# Substitutions in a minibinder against a bacterial thioesterase

The target was a bacterial thioesterase, or possibly one domain of it, belonging to a class of enzymes that hydrolyse thioester bonds.

Target sequence: MSAGGTRPARPFQQRRTATAADIDELGHVNNAVYVRWIQDIATAHWRAVAPASAQENHIWVVVRHEIDYRKPTLPGEEVILSTWVGSPQGARFDRFVEITGPDGDVRVAARTWWALLDRQTMRPLRVRGDLVAPFRS

Starting binder sequence: MSPDAEFMVEVFLKVYGDMSPKQMKEILEEAIADYKAAGDYTPEDKEVFARVAEEFNIYIKEAEQ

Here is the predicted structure of the unmutated complex.
């Protein structure tokens, strides 16, 4: 079973179309492009759901990505990025991203380990339930 | 090292890794104080921060001075 990363029925989502600039010498989306897409949707989710005060007082820092590249994405293909959060642990908040084709076939699956910092002091903060709740509503 | 301690060590490296030992000690001590002030400084938190101190050669008394 997943370690606290169960995909919800209606995750936060964005569509993305692969362009020629995204393509490597193998004719597929470059693995580094997926890292950018993963970070982009995480930022979009935070900005969409968090209260303005939370955004003004907190910084999230990526500590680690774990990424599985399961199936390539071809030039011009539209994919769906889906993201949701796991359970917090201290200053850590894990995020999951799946990148799928329109038929739901998973191309990329990722887990990102985010750290919460106070924006003014830059010190680590415990991720508390009131910060978690907006990501789960 | 526990996963929680490993994570916090990586945070300190990424965010504070170019600070002096004195500055990093101050960050660590103040983070411990922040956790205590919030009322949720667990034995696990104590071990996490103790491991951070050990990793960076920072001497702290076990957070209870």
């Amino acid at each position: 079973m997943s370690a606290g990363g169960t995909r919800p029925a209606r995750p936060f989502q964005q569509r993305r179309t692969a362009t020629a600039a995204d393509i490597d010498e193998l004719g597929h989306v470059n693995n580094a492009v997926y890292v950018r897409w993963i970070q982009d949707i995480a930022t979009a989710h935070w900005r969409a759901v968090a209260p303005a005060s939370a955004q003004e007082n907190h910084i999230w820092v990526v500590v680690r990505h774990e990424i599985d590249y399961r199936k390539p994405t071809l030039p011009g293909e539209e994919v769906i990025l889906s993201t949701w959060v796991g359970s917090p642990q201290g200053a850590r908040f894990d995020r999951f991203v799946e990148i799928t084709g329109p038929d739901g076939d998973v191309r990329v699956a990722a887990r990102t380990w985010w750290a919460l910092l106070d924006r003014q002091t830059m010190r680590p903060l415990r991720v508390r339930g009131d910060l978690v709740a907006p990501f789960r509503s | 090292m526990s996963p929680d301690a490993e994570f916090m060590v990586e945070v300190f490296l990424k965010v504070y890794g170019d600070m002096s030992p004195k500055q990093m000690k101050e960050i660590l001590e103040e983070a411990i104080a922040d956790y205590k002030a919030a009322g949720d400084y667990t034995p696990e938190d104590k071990e996490v921060f103790a491991r951070v101190a050990e990793e960076f050669n920072i001497y702290i008394k076990e957070a209870e001075q």

The site comprised strand residues, including Val63, Arg92, Trp113, Ala115 and Leu117, and loops at Gln89–Ala91 and Met122–Arg128. The binder had 65 residues in three helices. Below, residues numbered above 60 belong to the target and the rest to the binder.

All structures and binding outcomes were computer predictions, not measurements. Each variant was compared with the baseline, the best design up to that point, which was retained unless stated otherwise.

## 1. E44D

Binder Glu44, in helix 3, had no stable target contact. For binding to the target, E44D was predicted to be strongly detrimental. Asp44 made no contact either, but packing shifted elsewhere, with Ile27 leaving target Arg123 and Ala31 leaving Pro124. The effect was presumably indirect, perhaps reflecting the lower helix propensity of aspartate.

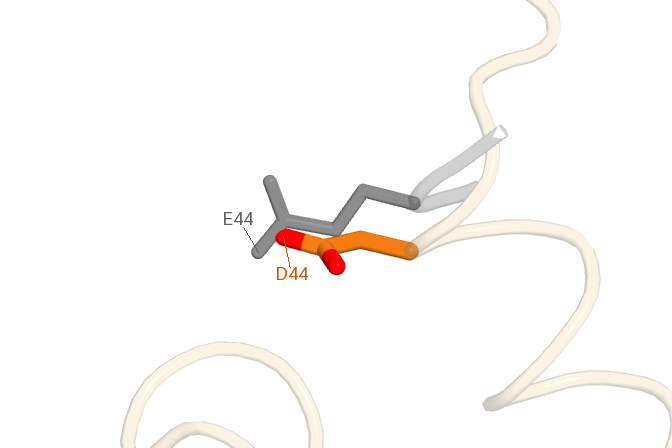
Close-up of E44D, with the old side chain gray and the new one orange; target residues, blue in these views, are too distant to appear. In every panel, a dashed line is a polar contact in that particular model; the text follows the consensus of the predictions, so the two can differ.

## 2. F7I and D40L

Phe7, in helix 1, lay against target Val63, Arg92, Trp113 and Ala115, while loop residue Asp40 formed salt bridges with Arg126 and Arg128. The predicted binding outlook for the pair was strongly negative. No reliable complex emerged. Losing either the aromatic ring or the negative charge could have been responsible.

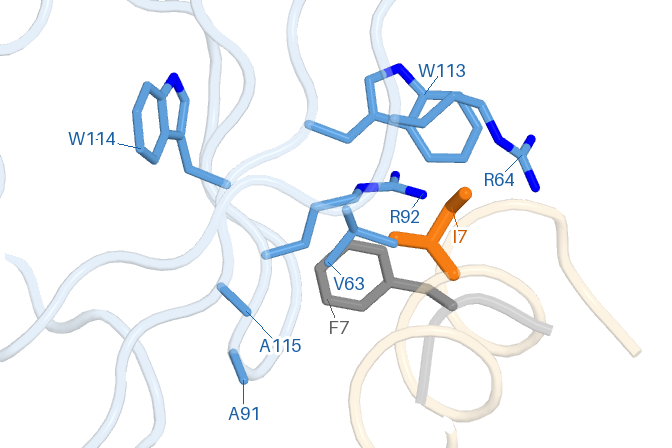
F7I overlaid on the baseline pose, near target Val63, Arg92, Trp113 and Ala115.

## 3. I27D

Ile27, in helix 2, rested against target Arg123. With I27D, predicted engagement with the target faded sharply. Asp27 formed a salt bridge and a backbone hydrogen bond with Arg123, but binder Tyr16 lost its hold on Met122. The new ion pair apparently could not replace the nonpolar packing of isoleucine.

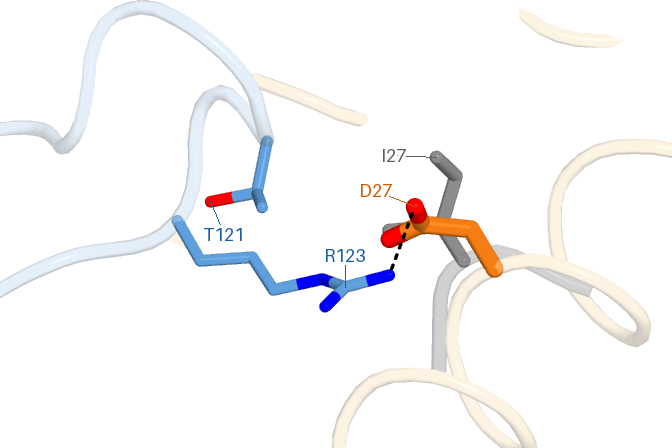
I27D with target Thr121 and Arg123.

## 4. Y35F and E44P

Tyr35, in helix 2, touched target Leu125 and Arg126, whereas Glu44 had no lasting partner. Together, the substitutions probably impaired binding severely, and the complex could not be modelled with confidence. Proline lacks a backbone amide hydrogen and may have disrupted helix 3, although this variant alone could not separate the two changes.

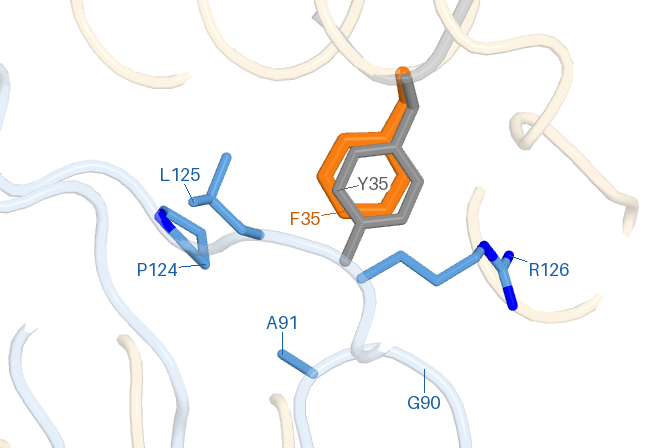
Y35F overlaid on the baseline pose, near target Gly90, Ala91 and Pro124–Arg126.

## 5. E30R

Glu30, in helix 2, lay against target Arg123 and formed a salt bridge with it. E30R was predicted to be highly detrimental to binding. Arg30 found no stable partner, and neighbouring Ile27 also lost Arg123. Charge reversal probably turned attraction into repulsion.

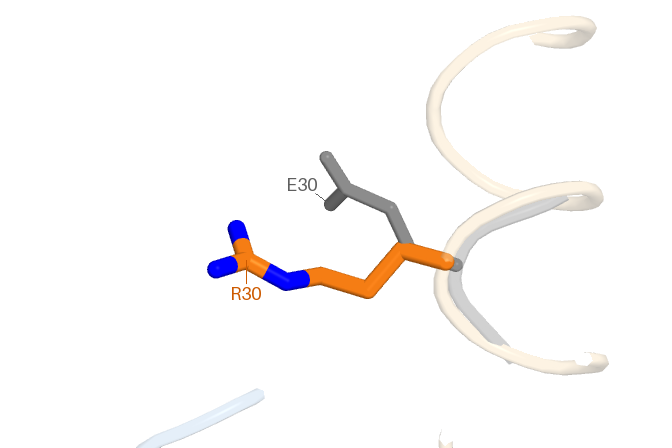
E30R, with no target residue near enough to be drawn.

## 6. Y35L

Tyr35 supplied an aromatic ring against target Leu125 and Arg126. The modelled binding outlook for Y35L was very poor. Leu35 made no persistent contact, and Ile27 and Glu30 both separated from Arg123. Hydrophobicity alone seemed insufficient, as leucine lacks the reach and flat face of a ring.

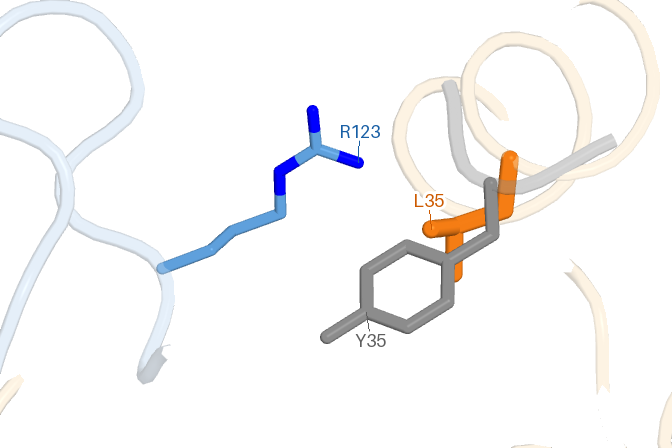
Y35L with target Arg123.

## 7. Y35F

This substitution, now made alone, removed only the hydroxyl from the ring touching target Leu125 and Arg126. Predicted engagement remained steady. Phe35 kept both contacts and also met Gly90. The hydroxyl therefore appeared dispensable, which pointed to E44P as the likely problem in variant 4.

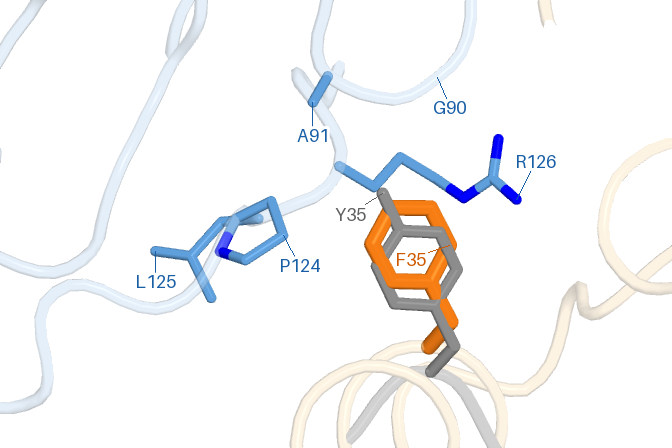
Y35F with target Gly90, Ala91 and Pro124–Arg126.

## 8. E30R and D45S

Glu30 was paired with target Arg123, and Asp45, in helix 3, with Arg126. The substitutions were predicted to impair binding greatly. No dependable binding geometry was found. Both removed an acidic partner for an arginine, but E30R was already damaging alone, so the contribution of D45S remained unknown.

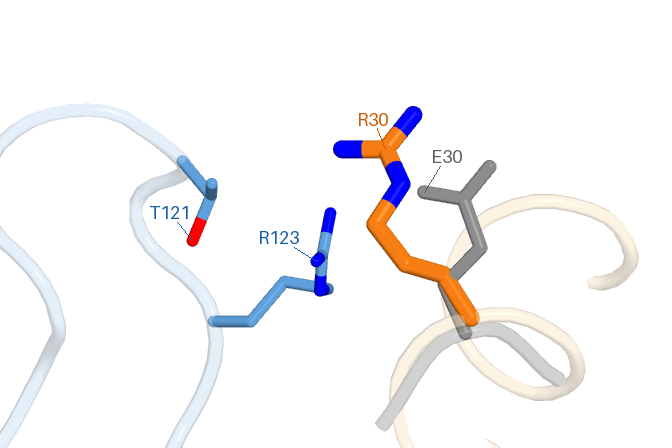
E30R overlaid on the baseline pose, near target Thr121 and Arg123.

## 9. A31V

Ala31, in helix 2, touched target Pro124. For binding, A31V was predicted to be beneficial, and it became the baseline. Val31 reached Arg123 as well as Pro124, while binder Lys14 gained a hydrogen bond to the Val62 backbone and Tyr16 lost its packing against Met122. The larger nonpolar side chain probably filled space beside the loop.

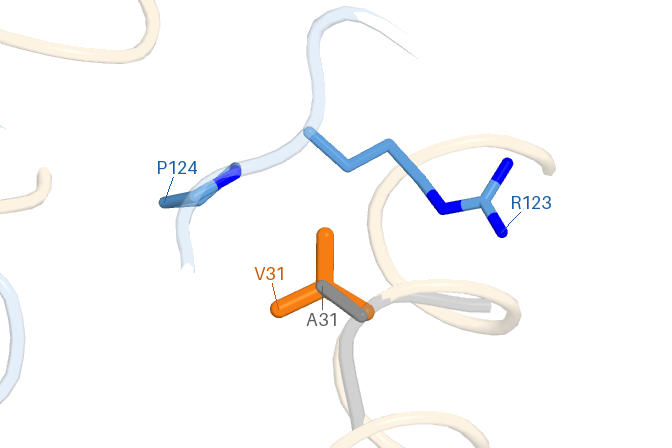
A31V with target Arg123 and Pro124.

## 10. Y35W

Tyr35 still lay against target Leu125 and Arg126. The computed binding outlook for Y35W was positive, and it joined A31V in the baseline. Trp35 extended across Gly90, Ala91, Pro124, Leu125 and Arg126 and hydrogen-bonded to the Pro124 backbone. The indole probably suited this position because it spanned both loops and offered an NH donor.

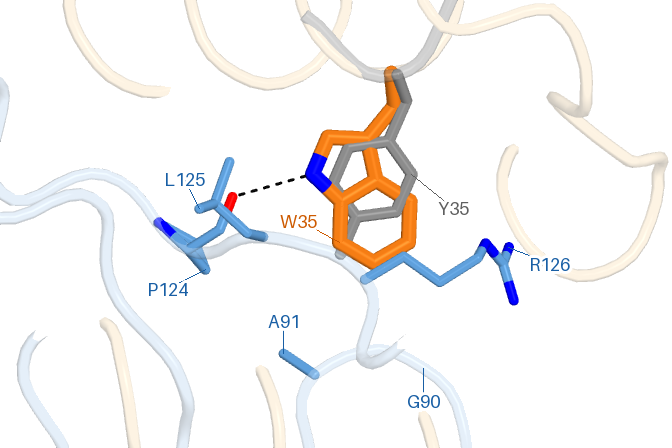
Y35W with target Gly90, Ala91 and Pro124–Arg126.

## 11. E10R

Glu10, in helix 1, rested on target Val63. With E10R, modelled engagement was essentially unchanged. Arg10 touched Val63 and Trp113 but came close to the positive charge of Arg64. Added packing and repulsion may have offset each other.

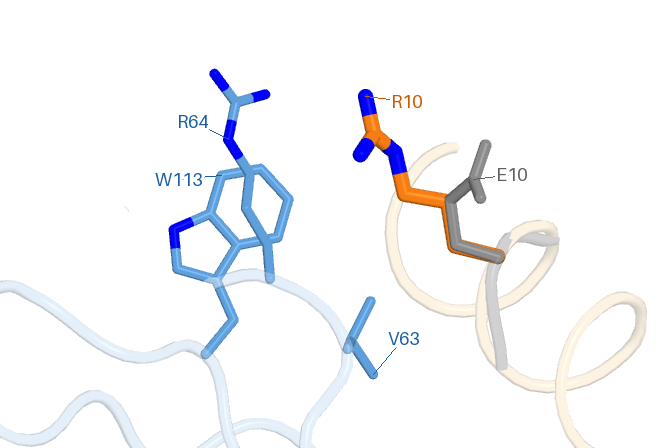
E10R with target Val63, Arg64 and Trp113.

## 12. W35F

Trp35 bridged the two target loops and bonded to the Pro124 backbone. W35F was predicted to impair binding. Phe35 retained Gly90, Leu125 and Arg126 but lost Ala91 and Pro124, including the hydrogen bond. This supported the inference that the indole's size, its NH or both had given tryptophan the advantage.

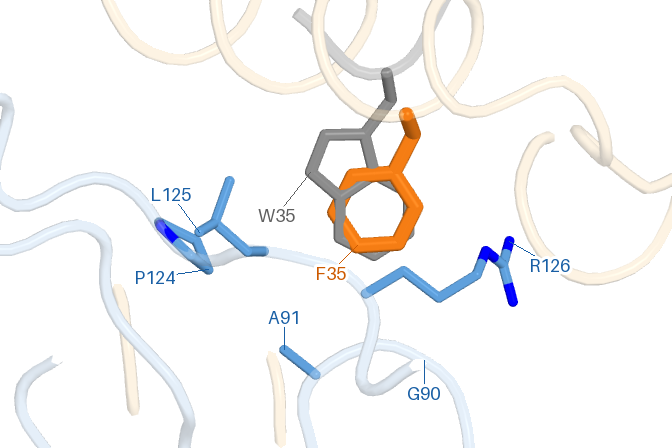
W35F with target Gly90, Ala91 and Pro124–Arg126.

## 13. E55Q

Glu55, in helix 3, had no persistent contact with the target. For binding, E55Q was predicted to be neutral. Gln55 also stayed clear of the interface, so the charge here probably mattered little.

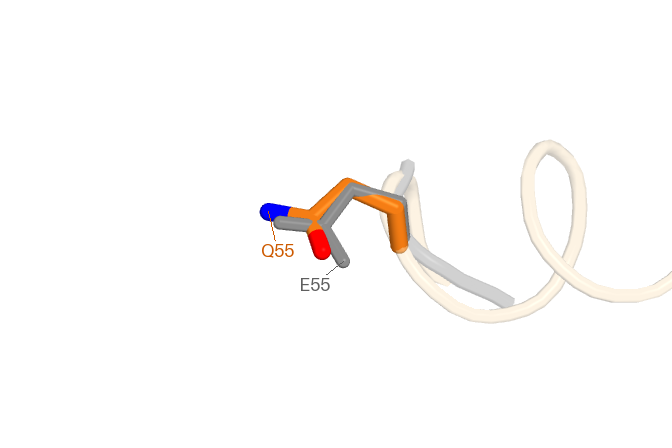
E55Q, with no target residue within drawing range.

## 14. F7K

Phe7 covered target Val63, Arg92, Trp113 and Ala115. The predicted binding outlook for F7K was strongly negative. The variant yielded no trustworthy complex. Lysine probably fitted poorly because it replaced a broad ring with a positive charge on a largely nonpolar patch beside Arg92.

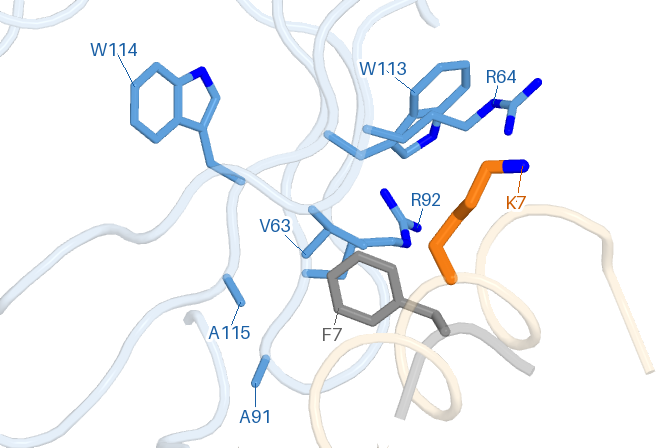
F7K overlaid on the baseline pose, near target Val63, Arg92, Trp113 and Ala115.

## 15. M19K and Y59W

Neither Met19, in a binder loop, nor Tyr59, in helix 3, touched the target consistently. With both substitutions, predicted engagement intensified, and the pair was carried forward. The new side chains also lay outside the interface. Elsewhere, Val11 met target Ala115 and the Ala38 backbone bonded to Arg128, while Lys14 left Val61 and Val31 left Pro124. These shifts did not clearly explain the gain, and neither substitution could be credited alone.

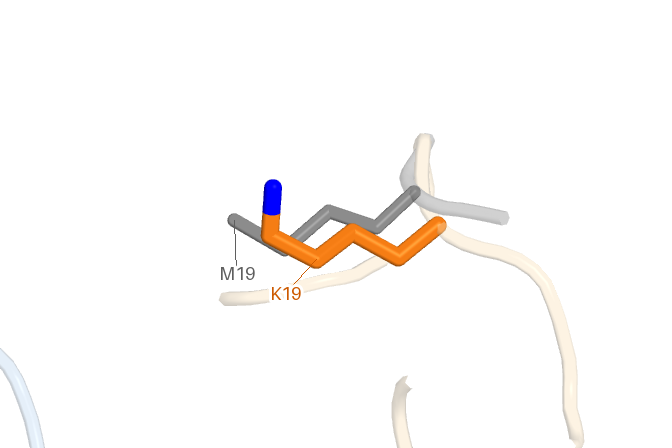
M19K, with no target residue close enough to appear.

## 16. V11I

Val11, in helix 1, sat against target Ala115. V11I probably made no difference to binding. Ile11 kept the same contact, suggesting that the extra carbon was accommodated but added little.

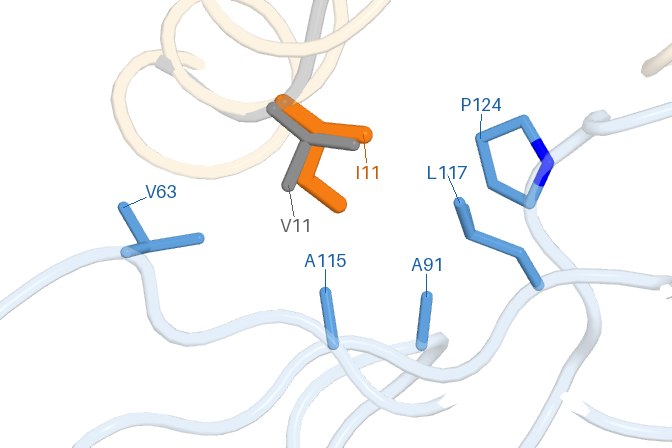
V11I with target Val63, Ala91, Ala115, Leu117 and Pro124.

## 17. D34E

Asp34, in helix 2, formed a salt bridge with target Arg123. D34E was predicted to be neutral for binding. Glu34 preserved the bridge and also lay against the arginine, so either acidic side chain appeared adequate.

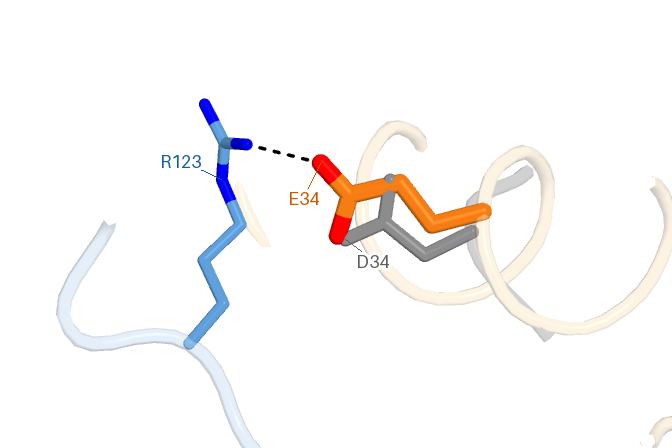
D34E with target Arg123.

## Best design and preferences of the target

The best design was variant 15, which carried M19K, A31V, Y35W and Y59W. Its interface was modelled with confidence, and its predicted binding was far better than that of the starting design.

Final binder sequence: MSPDAEFMVEVFLKVYGDKSPKQMKEILEEVIADWKAAGDYTPEDKEVFARVAEEFNIWIKEAEQ

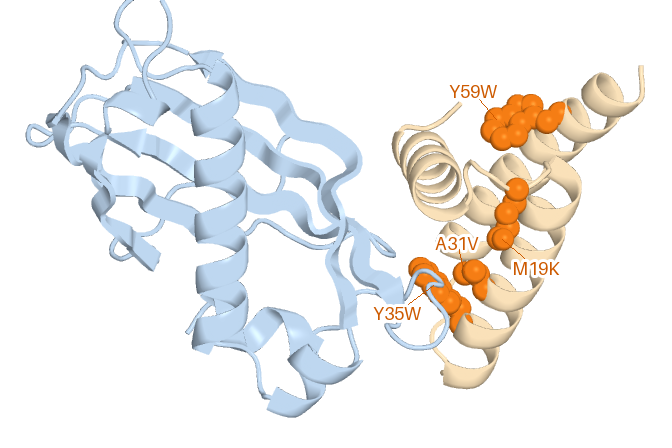
The final complex, with the target pale blue, the binder pale orange and side chains differing from the start shown as orange spheres.

The predictions favored two aromatic anchors on the binder: phenylalanine at position 7, on the target strands around Val63, Trp113 and Ala115, and tryptophan at position 35, across the Gly90 and Pro124 loops. Tyrosine and phenylalanine served less well at 35, and leucine served poorly. Nonpolar packing was favored beside target Arg123, with isoleucine at 27 and valine at 31, while position 11 accepted valine or isoleucine.

The arginine-rich target loop appeared to prefer acidic partners, with Glu30 and either acid at 34 facing Arg123. Asp40 and Asp45 paired with Arg128 and Arg126 in the final model, although neither was tested alone.

The predictions argued against lysine at 7, aspartate at 27 even with its salt bridge, and arginine at 30. Positions outside the interface also mattered: Lys19 and Trp59 were favored as a pair, whereas replacing Glu44 with aspartate, and probably with proline, was best avoided.